An acid-rich protein surface poses an awkward chemical problem: its carboxylates are well solvated, and a binder that covers them must compensate for the water it displaces. This site on the guanosine-3',5'-bis(diphosphate) 3'-pyrophosphohydrolase MESH1 is such a surface, with threonines, histidines and a few hydrophobic residues among the acids of its helices and loops. All structures and binding effects here come from computation, and none is an experimental measurement.

Target sequence: MGSEAAQLLEAADFAAHKHRQQRRKDPEGTPYINHPIGVARILTHEAGITDIVVLQAALLHDTVEDTDTTLDEVELHFGAQVRRLVEEVTDDKTLPKLERKRQQVEQAPHSSPGAKLVKLADKLYNLRDLNRCTPTVFSTLSSKLLHDIRQSS

Starting nanobody (VHH, 123 residues): QVQLQESGGGLVQPGGSLRLSCAASGFTIGDYLVGWVRQAPGEGREWVSAILPYSGSLYYADSVKGRFTIARDNVKNTLYLLMDSLKSDDTAVYYCARAAKSKGSPTANYYYWGQGTQVTVSS

Backbone model:
Amino acid sequence: MGSEAAQLLEAADFAAHKHRQQRRKDPEGTPYINHPIGVARILTHEAGITDIVVLQAALLHDTVEDTDTTLDEVELHFGAQVRRLVEEVTDDKTLPKLERKRQQVEQAPHSSPGAKLVKLADKLYNLRDLNRCTPTVFSTLSSKLLHDIRQSS
Amino acid sequence: QVQLQESGGGLVQPGGSLRLSCAASGFTIGDYLVGWVRQAPGEGREWVSAILPYSGSLYYADSVKGRFTIARDNVKNTLYLLMDSLKSDDTAVYYCARAAKSKGSPTANYYYWGQGTQVTVSS
């Protein structure tokens, strides 16, 4: 098994490739790879997470949902533990009833602590990104500043 | 239309060798996760070897490392599995497979499969 730094770079490189044509929906069209890196960074820098499996899953968490990446590809590349976390955080709400029954046989899961951490960091990143990029927020701040200037004289 | 057709299986003694072939049509084998999956009697299917589409890296299951070699011929659009030092535990139906995603679900595994080719290792 390679070093943890190498494992993180491998996951980041894989995700950057898979998301290479994908952009955030902000006005600037920010490259999508900033999102999984930012989610992983929240986990390391704000939550103190050092678990390499959790950090790899954070880097990869949208690859299956948003790209042509399959869970088999994740497993063959990064191992079964990473595959399981990515599977847990990938939304499957559109499955037909019969397909959900088939998955029940294959999945006897508890929601894992690692999946909860990735989901929370994902939500936090997205909330912060919306606040940064909302044109209404900038317009509101501009209006408040002008109002404050006028009141101070 | 995506199609996969395996050949080259047979009966072989322990320690013997076989070469499996998979003719692919309807897609370029270098663009997708393609490989060999086996299913022994009463067992689930397992990937034994594959070519990863991004890196081109070769995957081998631990049970076959050093004994099996995956190869491809892009001109013929054909995938091969060279099996050496065969053991009784290698007895299975071997499928050439391409992984894909279900249109309705990103987590549902979907596969294009061939009919499979039987490999039997018996003394």
């Amino acid at each position: 098994m390679g070093s943890e730094a190498a494992q993180l770079l491998e996951a980041a490189d894989f995700a950057a490739h898979k998301h290479r044509q994908q952009r955030r929906k902000d006005p600037e069209g920010t490259p999508y790879i900033n999102h999984p890196i930012g989610v992983a960074r929240i986990l390391t820098h704000e939550a103190g997470i050092t678990d390499i499996v959790v950090l790899q899953a954070a880097l990869l968490h949208d690859t299956v949902e948003d790209t042509d990446t399959t869970l088999d590809e994740v497993e063959l590349h990064f191992g079964a533990q990473v595959r399981r976390l990515v599977e847990e955080v990938t939304d499957d709400k559109t499955l037909p009833k019969l397909e959900r029954k088939r998955q029940q046989v294959e999945q006897a899961p508890h929601s894992s602590p690692g999946a909860k951490l990735v989901k929370l960091a994902d939500k936090l990143y997205n909330l912060r990104d919306l606040n940064r990029c909302t044109p209404t927020v900038f317009s509101t701040l501009s209006s408040k500043l002008l109002h404050d200037i006028r009141q101070s004289s | 239309q995506v199609q996969l057709q395996e050949s080259g299986g047979g009966l072989v003694q322990p320690g013997g060798s076989l070469r499996l072939s998979c003719a692919a049509s309807g897609f370029t084998i270098g663009d997708y996760l393609v490989g060999w999956v086996r299913q022994a009697p009463g067992e689930g299917r397992e990937w034994v070897s594959a070519i990863l589409p991004y890196s081109g890296s070769l995957y081998y299951a631990d049970s076959v490392k050093g004994r099996f070699t995956i190869a491809r011929d892009n001109v013929k659009n054909t995938l091969y599995l060279l099996m050496d030092s065969l053991k009784s535990d290698d007895t299975a139906v071997y499928y050439c497979a391409r992984a894909a995603k279900s249109k309705g679900s990103p987590t549902a595994n979907y596969y294009y499969w061939g009919q499979g080719t039987q490999v039997t290792v018996s003394s």

Residues are numbered sequentially along each chain, without an antibody scheme. Each variant is made from, and ranked against, the best design so far, called the parent sequence.

## Variant 1: Y111Q

Y111, in the binder's CDR3, lies against target D72 and hydrogen-bonds to it. With Y111Q, the nanobody is predicted to bind more loosely. No reliable binding geometry emerges. Glutamine can still donate a hydrogen bond, so the ring's reach and packing may be what is missing.

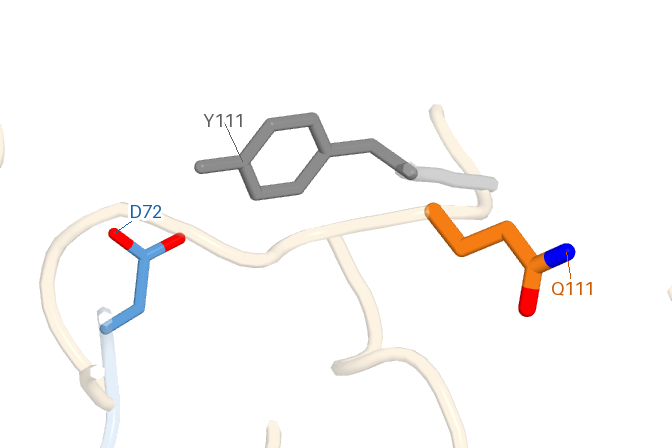
Y111Q overlaid on the parent pose near target D72, with the old side chain gray, the new one orange and target residues blue. In every panel, a dashed line is a polar contact in that particular model; the text goes by what most predictions agree on, which may be fewer bonds.

## Variant 2: G104E

G104 in CDR3 hydrogen-bonds through its backbone to target T94. G104E, compared with the parent sequence, is predicted to reduce affinity. The variant cannot be placed with confidence. Possibly this part of the loop needs glycine's compactness or backbone freedom.

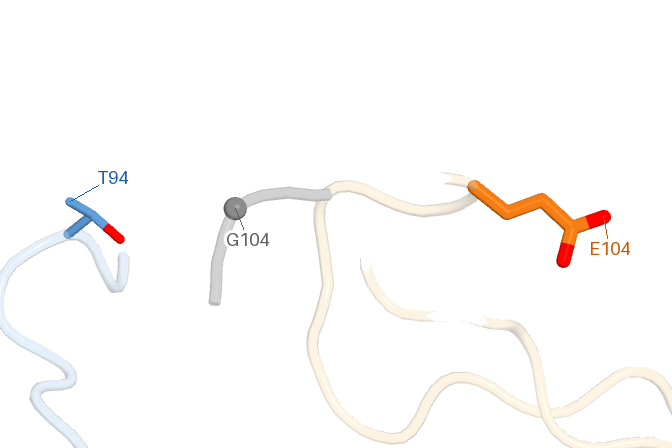
G104E overlaid on the parent pose, with target T94.

## Variant 3: Y59M

Y59 in CDR2 rests against target L76, as do binder L33, W47 and L52. The Y59M variant's modelled affinity appears lower than that of the parent sequence. Its contacts are uncertain, but a flexible methionine may cover the leucine less well than a flat ring.

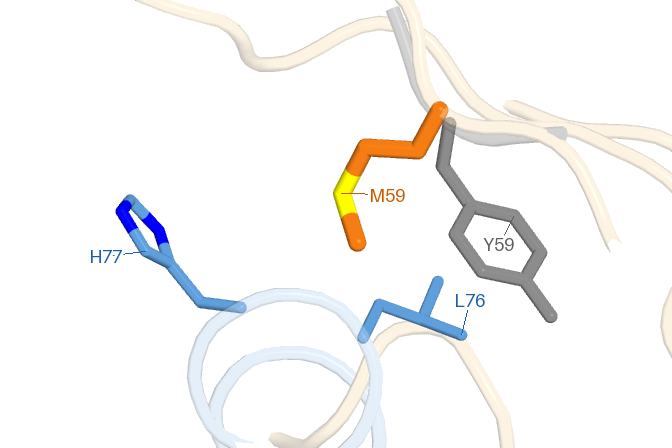
Y59M overlaid on the parent pose, with target L76 and H77.

## Variant 4: S105G

S105 in CDR3 only grazes target D92 and T94. The thing to know about S105G is that it weakens the predicted interaction. There is no dependable pose, and such light contacts do not explain the loss. A second consecutive glycine might make the loop too mobile.

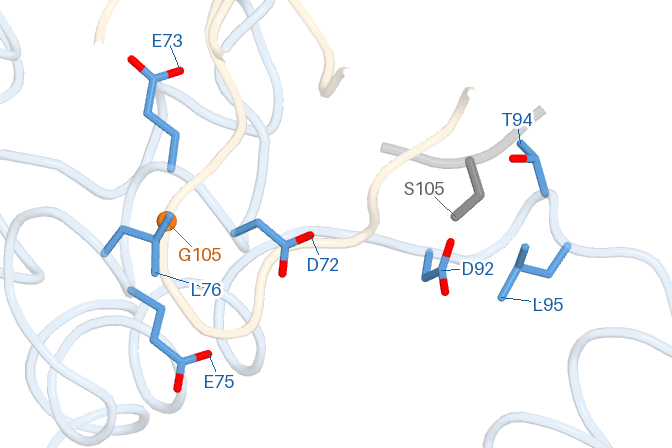
S105G overlaid on the parent pose, with target residues including D92 and T94.

## Variant 5: A99T

A99, near the base of CDR3, is just within reach of target T70 and D72. The A99T variant is expected to bind less strongly. Its placement is unresolved. One possibility is that threonine brings a hydroxyl into a space where it finds no good partner.

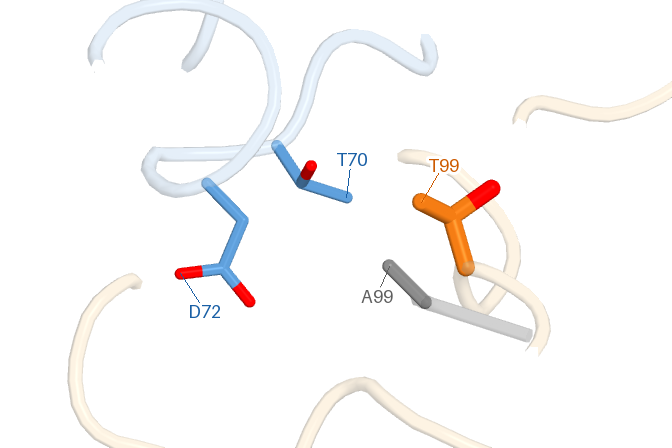
A99T overlaid on the parent pose, with target T70 and D72.

## Variant 6: L52H

L52 in CDR2 sits against target L76 and H77. For L52H, the direction of predicted binding is downward. The complex has no well-defined arrangement, though a polar imidazole is plausibly a poorer neighbor for target L76 than another leucine.

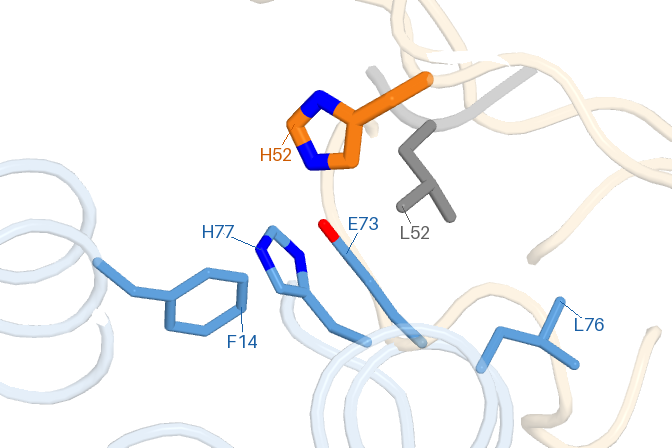
L52H overlaid on the parent pose, with target F14, E73, L76 and H77.

## Variant 7: P106M

P106 in CDR3 nestles against target loop residues V64 and T90. With P106M, the nanobody is modelled as binding more loosely. The new contacts cannot be assigned reliably. Methionine is also nonpolar, which suggests that proline contributes through its compact shape or its restraint of the backbone.

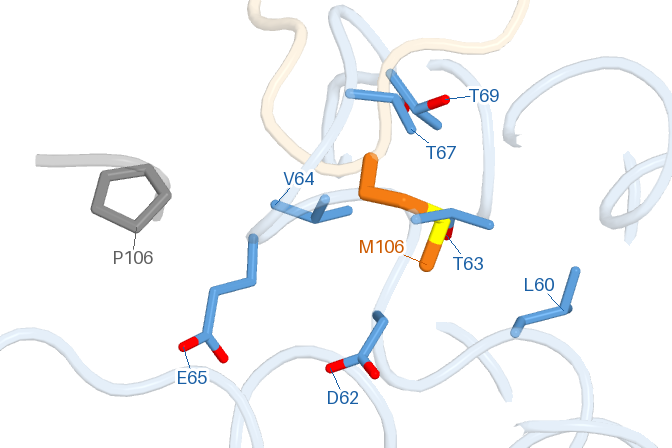
P106M overlaid on the parent pose, with target V64 and neighbors including T63 and E65.

## Variant 8: Y54K

Y54 in CDR2 hydrogen-bonds to target D13 and lies across D13, F14 and H17. Relative to the parent sequence, Y54K is predicted to reduce affinity. No convincing pose results. Lysine could in principle pair with the aspartate, but probably cannot replace the ring's broad contact with the helix.

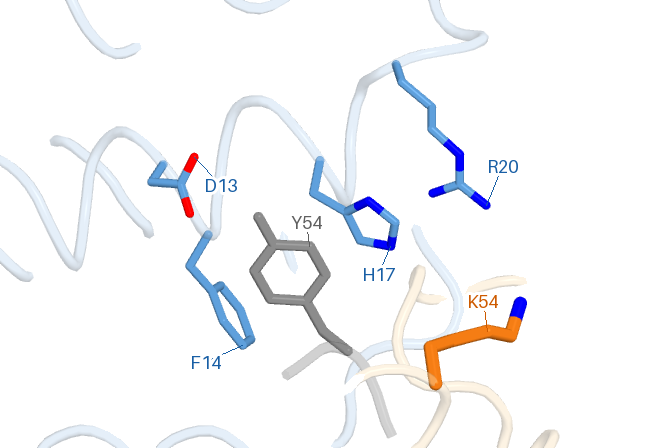
Y54K overlaid on the parent pose, with target D13, F14, H17 and R20.

## Variant 9: K101R

K101 in CDR3 hydrogen-bonds to the backbone of target V64 and T67 and leans on D68 and T70. The K101R variant's computed affinity comes out lower than the parent's. Its geometry is uncertain. Since the charge is conserved, lysine's small ammonium group may fit among the backbone carbonyls better than a wide guanidinium.

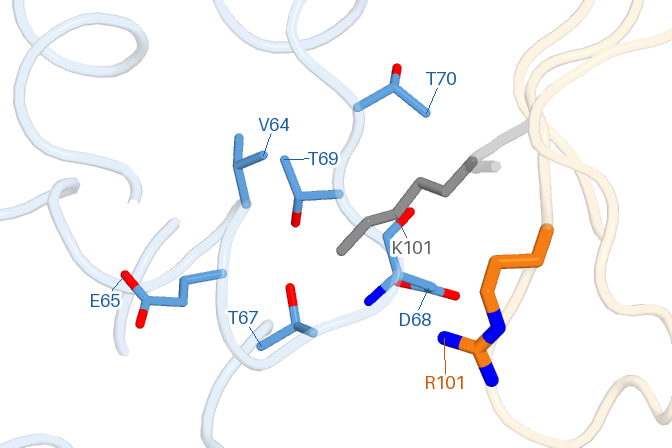
K101R overlaid on the parent pose, with target residues including V64, T67, D68 and T70.

## Variant 10: S55R

S55 in CDR2 makes only glancing contact with target H77. The main point about S55R is that it strengthens the predicted interaction. R55 forms a salt bridge with target D13, and the likely benefit is a long, positive side chain reaching an acid that serine cannot. S55R joins the parent sequence.

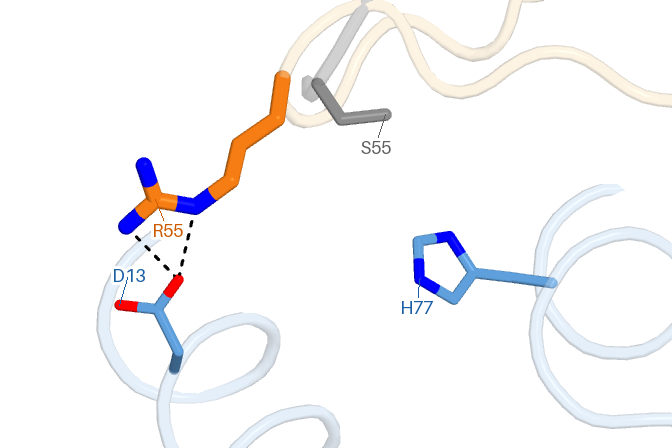
S55R with target D13 and H77.

## Variant 11: N109S

N109 in CDR3 hydrogen-bonds to target D72. The N109S variant is expected to bind far more strongly. In this model, serine merely brushes target T70 and D72. Elsewhere, binder Y54 gains a hydrogen bond from its own backbone to target E73 and loses one to the backbone of target F14. The local contacts do not explain so large a gain; perhaps a smaller residue lets the whole interface settle better. N109S is carried forward.

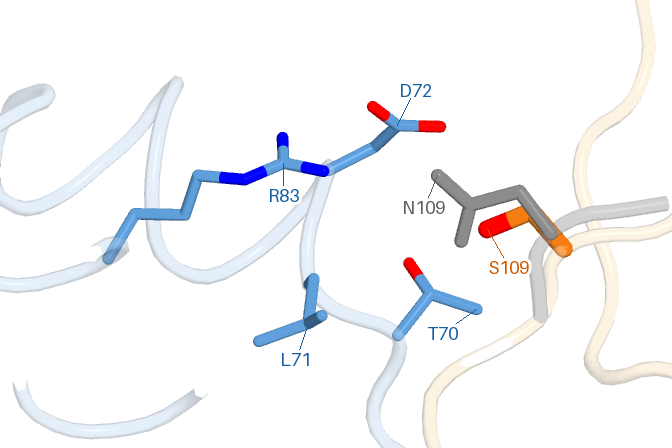
N109S with target T70, L71, D72 and R83.

## Variant 12: G104S

In the parent sequence, now S55R+N109S, G104 lightly touches target D92, K93 and T94. For G104S, predicted binding moves sharply downward. No trustworthy pose is found. Both glutamate and the small, neutral serine lose here, which points to a need for glycine itself more than to charge repulsion.

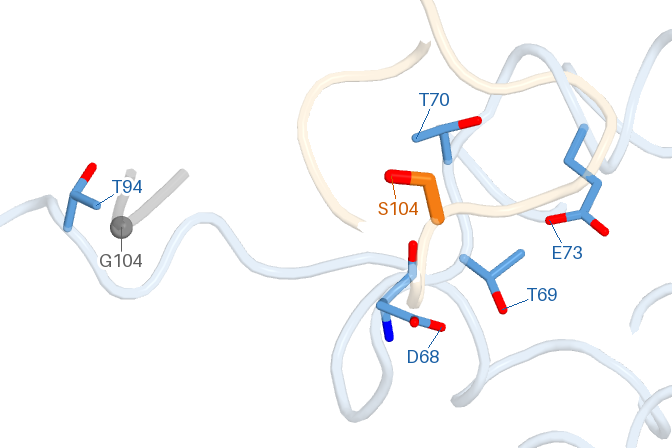
G104S overlaid on the parent pose, with target D68, T69, T70, E73 and T94.

## Variant 13: S109T

S109 sits at the edge of contact with target T70 and D72. With S109T, the nanobody is predicted to bind much more loosely. Its position on the target is unclear. Threonine keeps the hydroxyl and adds a methyl, so this result and the asparagine comparison both suggest little spare room.

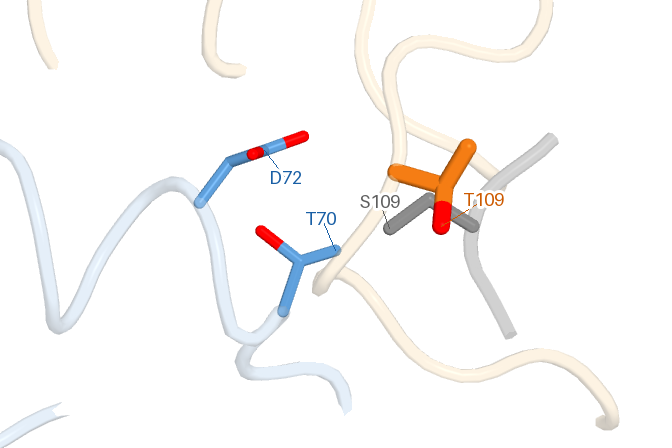
S109T overlaid on the parent pose, with target T70 and D72.

## Variant 14: A99V

A99 now makes only faint contact with target D72. A99V, compared with the parent sequence, is predicted to enhance affinity. Valine packs against target T70 and D72, probably filling space that alanine leaves open. The similarly shaped threonine fares worse than alanine, suggesting a nonpolar preference, although that comparison uses a different parent. A99V is kept.

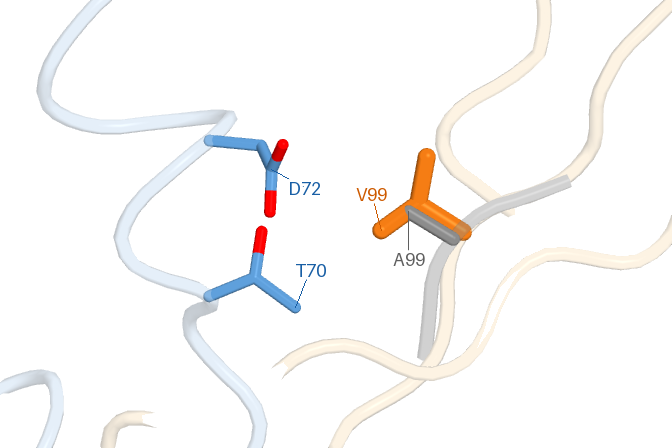
A99V with target T70 and D72.

## Variant 15: P53D

P53 in CDR2 rests on target E73. The P53D variant's modelled affinity appears far lower than the parent's. The new aspartate hydrogen-bonds to target H77 but lies close to the like charge of target E10. Binder R55 gains a salt bridge to E10, yet binder L33 and L52 lose their packing on target D72 and E73, respectively, and Y54 loses its hydrogen bond to target D13. Repulsion and disturbed packing seem to outweigh the new bonds.

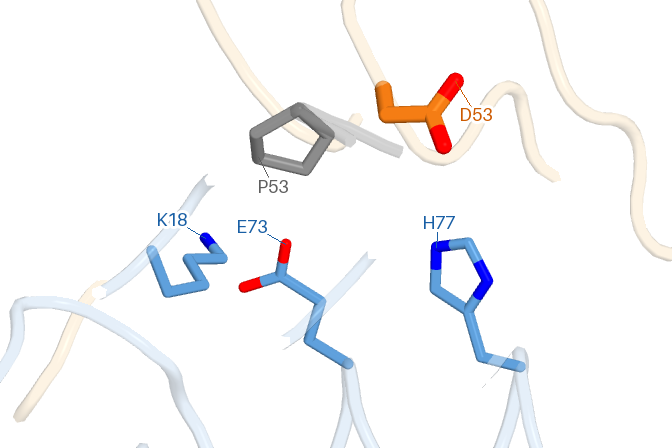
P53D with target K18, E73 and H77.

## Variant 16: Y54D

Y54 now spans target D13, F14, H17 and H77, hydrogen-bonding to D13 and, through its backbone, to E73. The thing to know about Y54D is that it greatly weakens the predicted interaction. Aspartate contacts only target H17 and K18, while binder R55 gains contact with H17. With either charge losing at this position, the missing aromatic ring is a likely common cause.

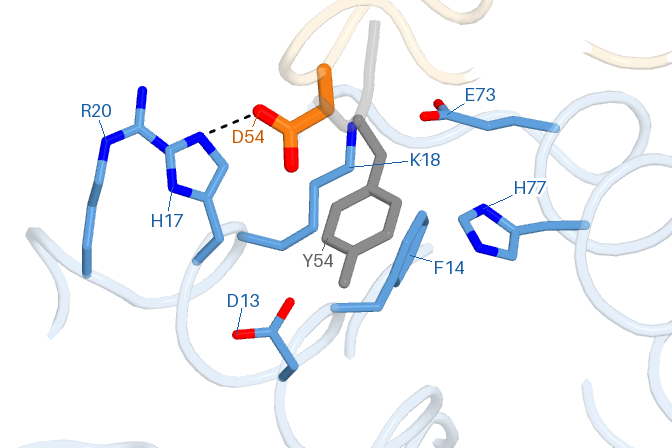
Y54D with target residues including D13, F14, H17 and K18.

## Variant 17: P53V

P53, still in the parent sequence, lies against target E73. The P53V variant is expected to bind about as strongly. Valine makes a backbone hydrogen bond to E73, which may offset the loss of proline's rigidity. With no clear gain, proline stays.

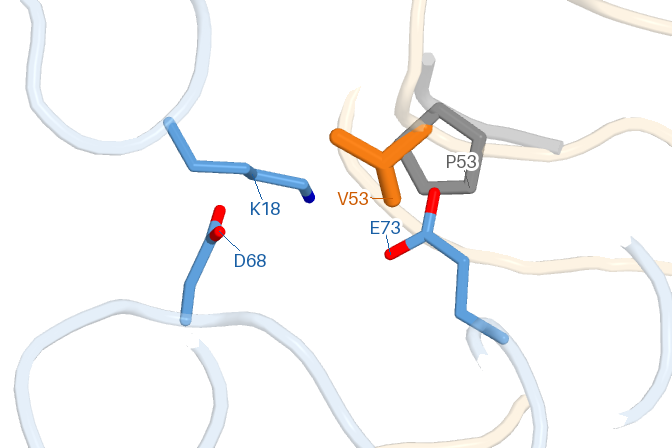
P53V with target K18, D68 and E73.

## Variant 18: Y59M

Y59 still covers target L76, and Y59M is now made in the S55R+N109S+A99V background. The direction of predicted binding is steeply downward. Methionine keeps contact with L76, but binder Y54 loses its backbone bond to target E73 and its packing on H77, and binder Y111 no longer packs against target D72. The ring at position 59 may therefore help set the seating of both loops.

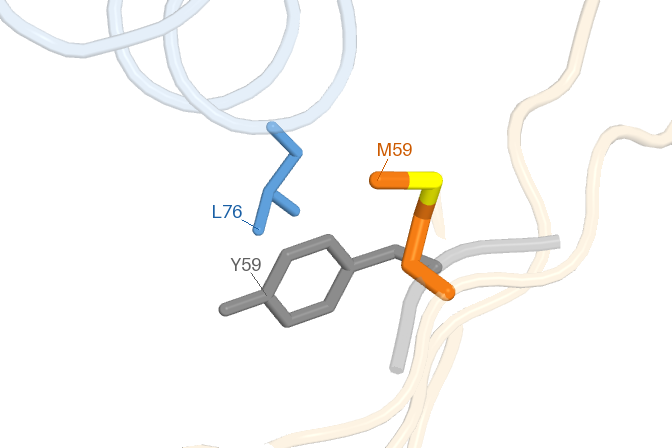
Y59M with target L76.

## What this target wants

The best design of the series is S55R+A99V+N109S, which is predicted to bind far better than the start and has a confidently modelled interface.

Final sequence: QVQLQESGGGLVQPGGSLRLSCAASGFTIGDYLVGWVRQAPGEGREWVSAILPYRGSLYYADSVKGRFTIARDNVKNTLYLLMDSLKSDDTAVYYCARVAKSKGSPTASYYYWGQGTQVTVSS

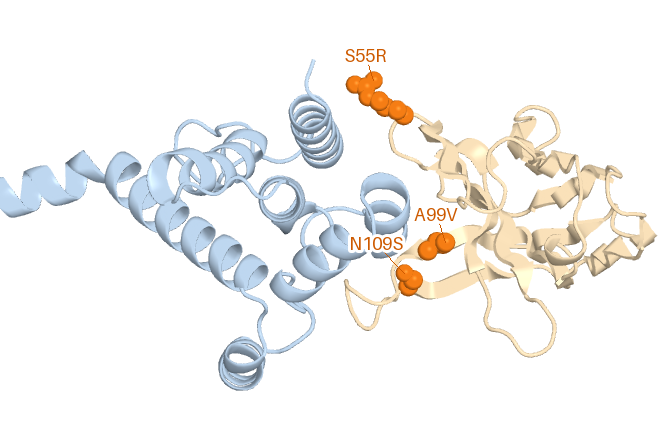
The whole final complex, with the target pale blue, the binder pale orange and the side chains of S55R, A99V and N109S as orange spheres.

The predictions favor a hydrophobic cluster around target L76, formed by binder L33, W47, L52 and Y59, with leucine preferred to histidine at 52 and tyrosine to methionine at 59. Nearby, they favor an aromatic Y54 across target D13, F14 and H17, and a long, positive R55 paired with D13. Position 53 accepts proline or valine, both compact and nonpolar.

In CDR3, the preference is for close fit around target D72. Binder V99 supplies nonpolar packing, Y111 a ring and a hydrogen bond, and S109 a small polar group, with a hydrogen bond to D72 in the final model. Along the target's loops, the models favor lysine at 101 for backbone hydrogen bonds and an intact G104, S105 and P106 segment, beside which T107 contacts target L71, E87 and T90.

The predictions argue against aspartate at 53, replacing the tyrosines at 54, 59 or 111, adding a side chain at 104, and enlarging serine at 109. Even on this acidic surface, positive charge appears to help only where the side chain's shape also fits.